User: The target is 50S ribosomal protein L7ae from Nitrososphaerota: MLKIEKALKEAVAGSKFKCGHKQALQSIKGSKLIVISRSADTTTRRELEQQALSAGVPIYQFDGNSTQLGKLCGKPFRVAVVALKTE

The starting nanobody, numbered sequentially along its chain: DVQLQESGGGSVQAGGSLTLSCTASGLGVSDQPFGWYRQAPGKERELIATIDNNRRPVYKDSVQGRFIITRDNTGDNTKSTVTLQMNRLKPEDTAVYYCNTFDYFKIRQTWGQGTRVTVSS

Expert: Every structure and every gain, loss or tie described here is computed, not measured.

User: Does P33->N in CDR1 push affinity up or down?

Expert: Neither, by prediction, so the working design keeps proline. Proline rests against target I59, whereas asparagine hydrogen-bonds to its backbone. Salt bridges form with target K3 and D63, but hydrogen bonds to target Y60 disappear, perhaps cancelling the benefit.

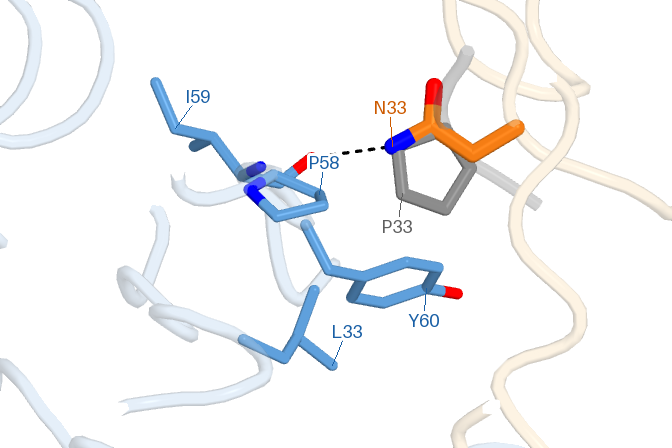
P33->N near target P58, I59 and Y60, with the old side chain gray, the new orange and target residues blue. Only one of the repeated predictions is pictured each time, with dashes for its possible hydrogen bonds; the text goes by what most predictions agree on, which may be fewer bonds.

User: Do D31->F in CDR1 and I107->H in CDR3 make it stick better?

Expert: No, predicted binding is far worse, and both are dropped. Binder D31 hydrogen-bonds to target Y60, and binder I107 contacts target E10 and K32. The variant has no reliable placement, so the cause is unclear.

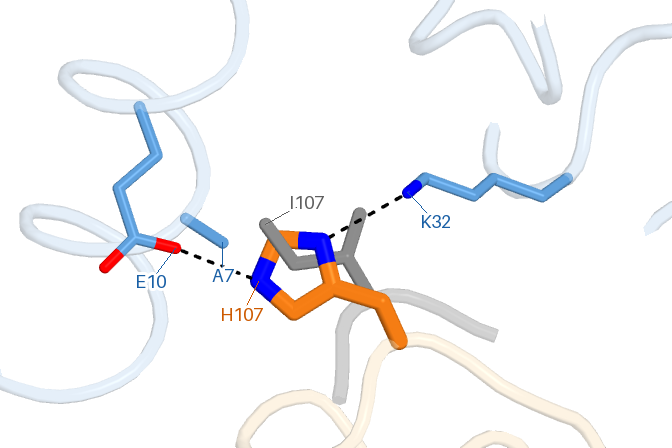
I107->H near target A7, E10 and K32.

User: What happens with L27->N in CDR1 and R108->K in CDR3?

Expert: Predicted binding stays put, so neither is kept. Asparagine loses leucine's faint contact with target K3, while lysine grazes target K32, which arginine does not steadily reach. Both positions seem peripheral.

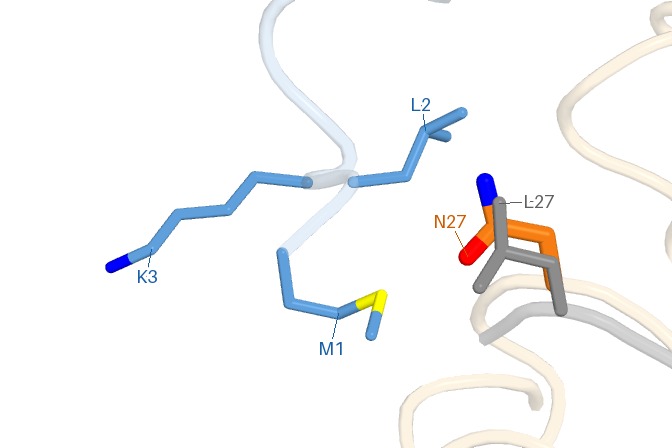
L27->N near target M1, L2 and K3.

User: What's G28->S in CDR1 likely to do?

Expert: Likely nothing to predicted binding, so glycine stays. Glycine only brushes target K3, while serine adds a hydrogen bond. Binder D31 and N53 lose theirs to target Y60, however, suggesting an even trade.

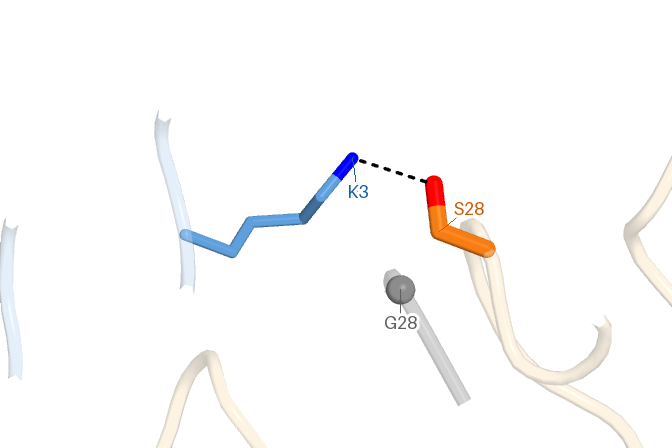
G28->S near target K3.

User: Do D31->G and CDR3's F102->L move affinity up or down?

Expert: Far down, in the prediction, with no dependable pose, and both are discarded. Glycine lacks the side chain that bonds to target Y60, and leucine replaces a ring nestled against target K32, L33 and P58. Either loss could be responsible.

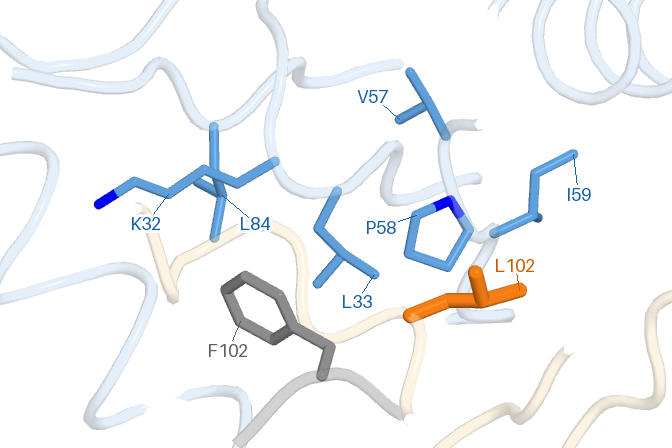
F102->L overlaid on the earlier pose, near target K32, L33 and P58.

User: Do N54->E and V58->W in CDR2 improve binding?

Expert: No, they are predicted to make it much worse, and neither stays. Binder N54 skims target Q61, and binder V58 lies against target helix residue E49. Tryptophan may be too bulky there, but without a credible pose that remains a guess.

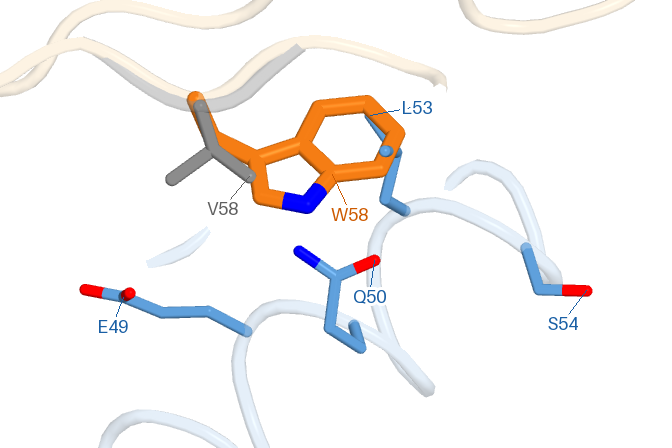
V58->W overlaid on the earlier pose, near target E49, Q50 and L53.

User: Suppose we introduce N53->G and R56->K in CDR2. What happens?

Expert: Computed binding holds steady, so both are set aside. Glycine gives up asparagine's hydrogen bonds to target Y60 and Q61. Lysine trades arginine's bond to target Q61 for a salt bridge with target E49, yet still puts positive charge near target R45.

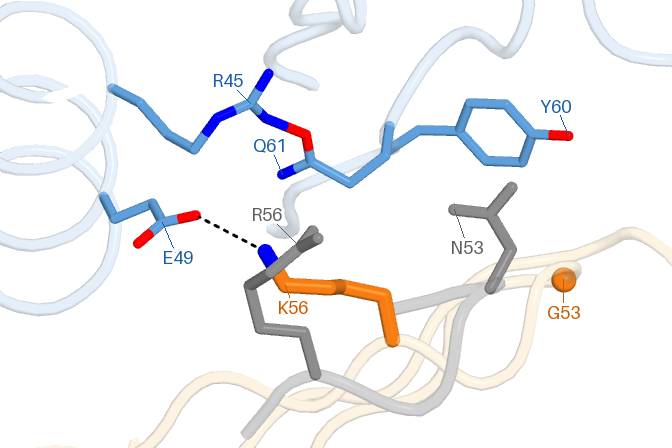
R56->K and N53->G near target R45, E49, Y60 and Q61.

User: What are G28->T and CDR3's Q109->H likely to do?

Expert: Little, by prediction, and the working design is unchanged. Threonine makes no lasting target contact. Histidine turns glutamine's light touches into packing on target P58 and a hydrogen bond to target K32's backbone, but binder I107 loses its own bond to that residue.

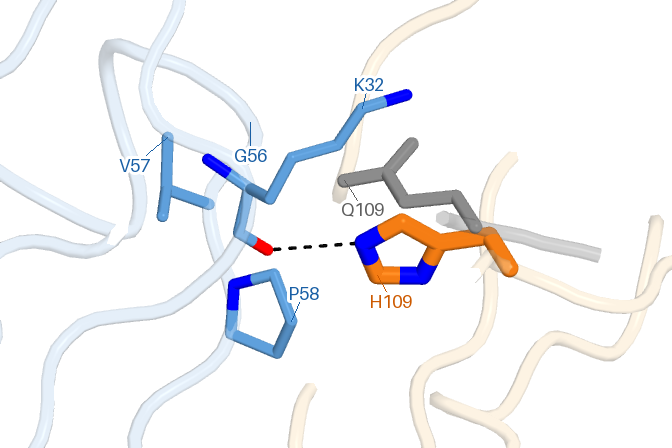
Q109->H near target K32, G56 and P58.

User: Do R56->Y and CDR3's Y104->I send affinity up or down?

Expert: Up, in the model, and both join the working design. Tyrosine 56 loses arginine's bond to target Q61 but leans on target E49, plausibly also relieving repulsion from target R45. Isoleucine 104 retains contact with target K3 and Y60, though not I4. Their separate contributions are unknown.

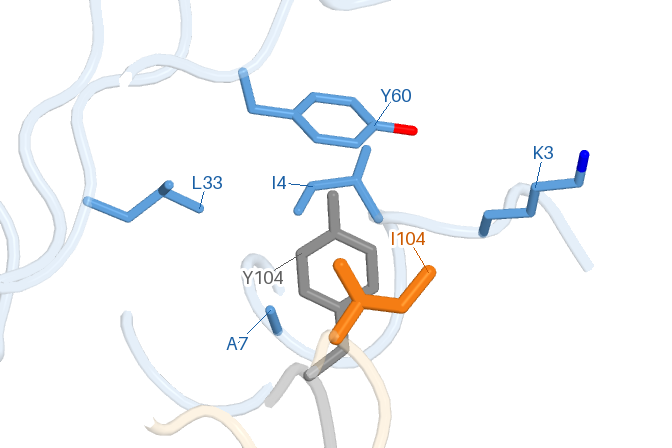
Y104->I near target K3, I4 and Y60.

User: Do N53->D and I107->L make the binder stick better?

Expert: Yes, predicted binding improves, and both carry forward. The pose shifts: aspartate hydrogen-bonds to target Y60, while binder D52 takes over asparagine's bond to target Q61's backbone. Leucine keeps target K32 but exchanges target A7 and E10 for T86. Binder D31 leaves target Y60 for a salt bridge with target K3.

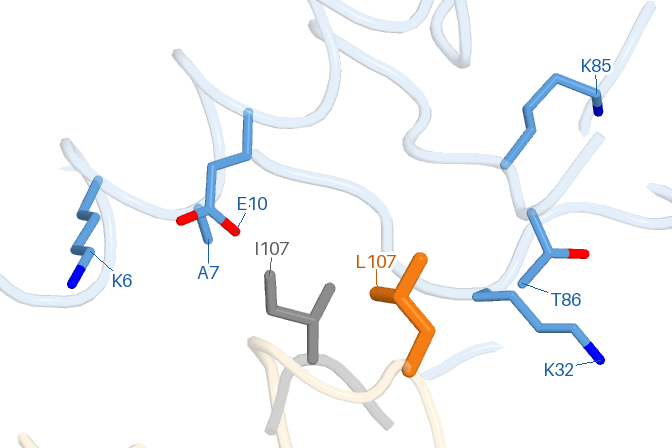
I107->L near target A7, E10, K32 and T86.

User: What happens with D53->G and Y56->L?

Expert: Predicted binding decreases, so both are dropped. Glycine forfeits the hydrogen bond to target Y60. Leucine touches target Q61 but cannot replace the bonds tyrosine now makes to target R45 and E49. Lost polar contacts probably explain the decline.

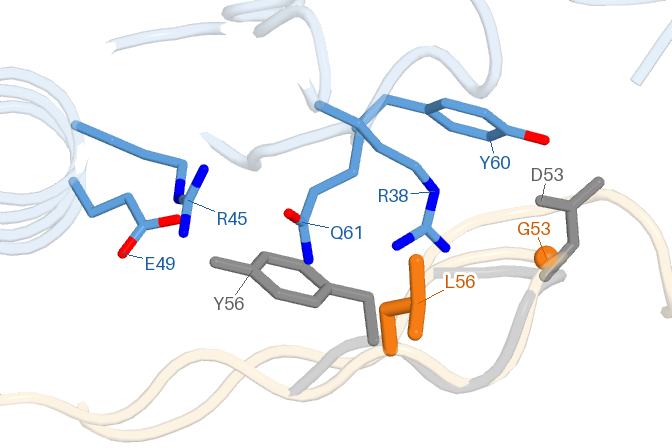
Y56->L and D53->G near target R45, E49, Y60 and Q61.

User: What are CDR2's Y59->F and CDR3's I104->T likely to do?

Expert: Likely diminish binding, the model says, so neither is adopted. Phenylalanine preserves the binder's backbone hydrogen bond to target Q50. Isoleucine now covers target K3, I4 and A7, whereas the smaller, polar threonine reaches only I4, making it the likelier cause.

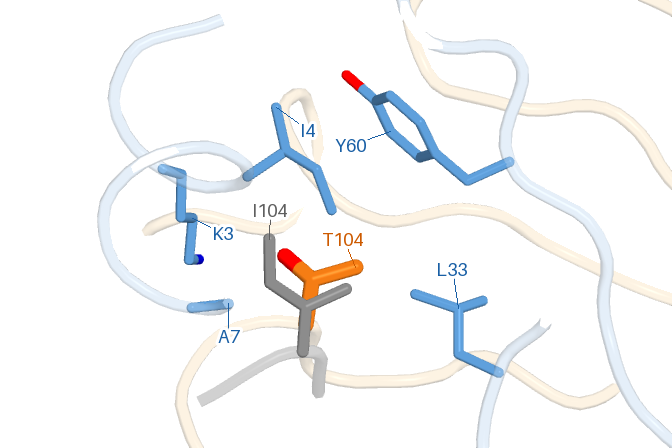
I104->T near target K3, I4 and A7.

User: Do Y56->H and CDR3's F105->V push affinity up or down?

Expert: Neither direction, the prediction suggests, so the working design stands. Histidine hydrogen-bonds to target Q61 instead of R45 and E49. Valine keeps phenylalanine's contacts with target K3 and K6 but misses A7. A ring at binder position 105 appears dispensable.

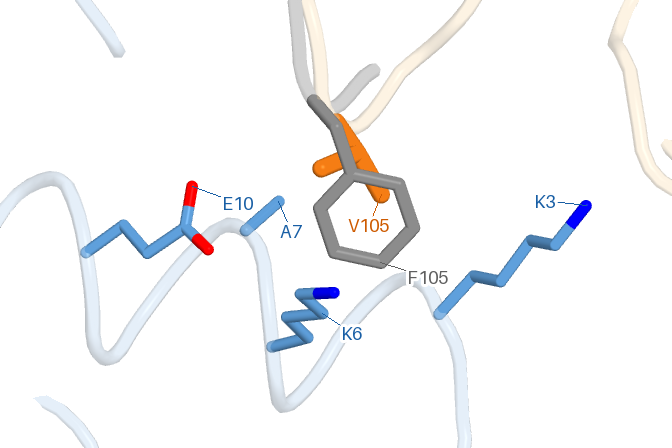
F105->V near target K3, K6 and A7.

User: Does F105->M improve binding?

Expert: Yes, by prediction, and methionine is kept. It touches the same target helix residues as phenylalanine: K3, K6 and A7. Its flexible chain may fit them better, but the contacts alone do not explain the gain.

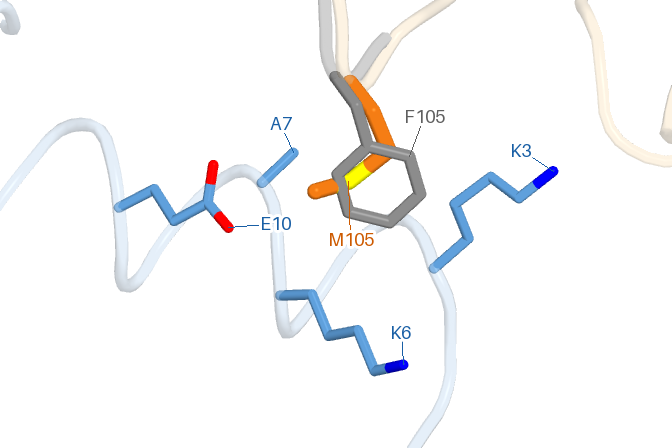
F105->M near target K3, K6 and A7.

User: What if we introduce T50->W and D52->W in CDR2?

Expert: Predicted binding falls sharply, and both are discarded. Tryptophan 50 reaches target P58 and I59's backbone, where threonine has little contact. Tryptophan 52 still meets target Y60 but loses the bond to Q61's backbone, and binder D53 loses target Y60 altogether. Two large rings probably crowd this strand.

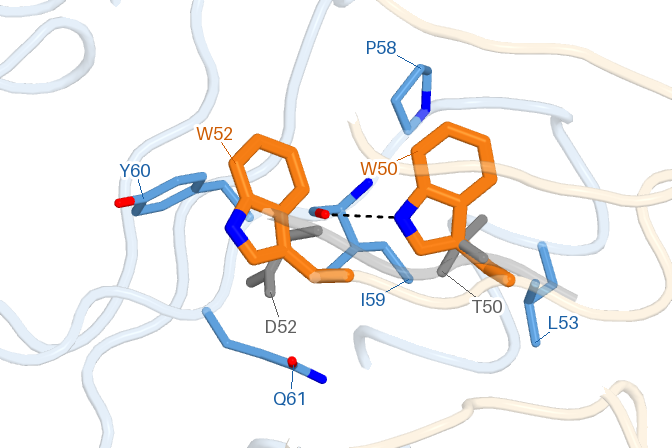
D52->W and T50->W near target P58, I59, Y60 and Q61.

User: What are D31->R and L107->F likely to do?

Expert: Likely weaken modelled binding, so neither stays. Arginine replaces the salt bridge to target K3 with a meeting of positive charges, a plausible penalty. Phenylalanine swaps target T86 for L84 and adds a backbone hydrogen bond to target K32. Its own effect is unresolved.

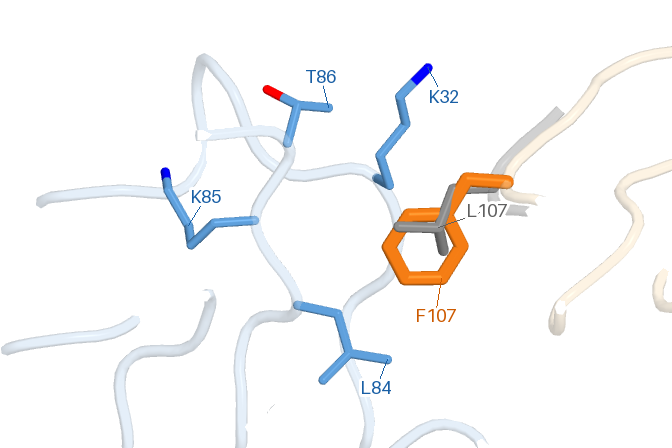
L107->F near target K32, L84 and T86.

User: Does D53->N take affinity up or down?

Expert: Down, as computed, so aspartate remains. Asparagine bonds to target Q61's backbone instead of target Y60, and binder D31 abandons its salt bridge with target K3 for Y60. This lone reversal suggests aspartate supports a better arrangement of the loops.

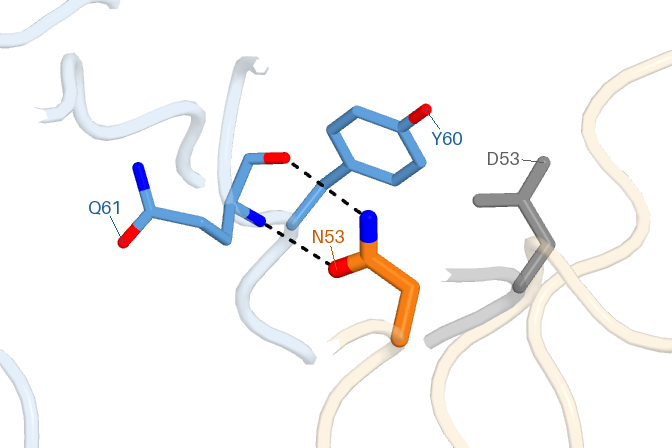
D53->N near target Y60 and Q61.

User: Do D31->S and P33->I make it stick better?

Expert: Yes, predicted binding improves, and both enter the working design. Serine holds target K3 through a hydrogen bond instead of a salt bridge. Proline has no stable target contact in this pose, while isoleucine settles against target P58 and Y60. That hydrophobic packing may help, though the edits are not separated.

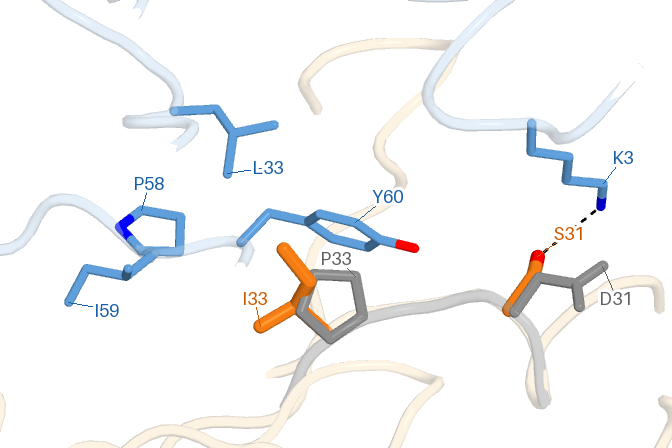
P33->I and D31->S near target K3, P58 and Y60.

User: Which design is best overall, and what does this target want?

Expert: The best carries D31->S, P33->I, N53->D, R56->Y, Y104->I, F105->M and I107->L, and is predicted to bind far better than the start: DVQLQESGGGSVQAGGSLTLSCTASGLGVSSQIFGWYRQAPGKERELIATIDDNRYPVYKDSVQGRFIITRDNTGDNTKSTVTLQMNRLKPEDTAVYYCNTFDIMKLRQTWGQGTRVTVSS

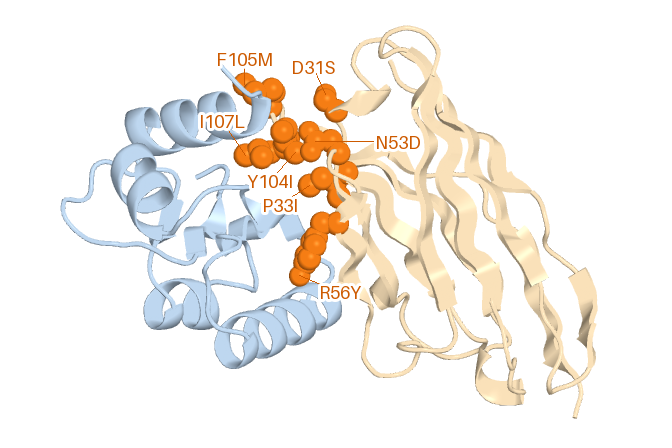
The final complex, with the target pale blue, the binder pale orange and changed side chains as orange spheres.

The predictions favor nonpolar side chains, binder I104 and M105, along the target helix from K3 to A7, with small, polar binder S31 bonding to target K3. Binder I33, F102 and L107 extend the packing across target Y60, P58, L33 and K32.

They also favor hydrogen-bonding partners: binder D52 and D53 for target Q61 and Y60, and uncharged Y56 for target E49. Binder Y37, L47, V58, Y59 and D61 complete the interface around target Q50, L53 and G56.

They disfavor asparagine in place of binder D53. Less certainly, since these edits come in pairs, they argue against tryptophans at binder positions 50, 52 and 58, threonine at 104, shrinking F102, and positive charge facing target K3 or R45.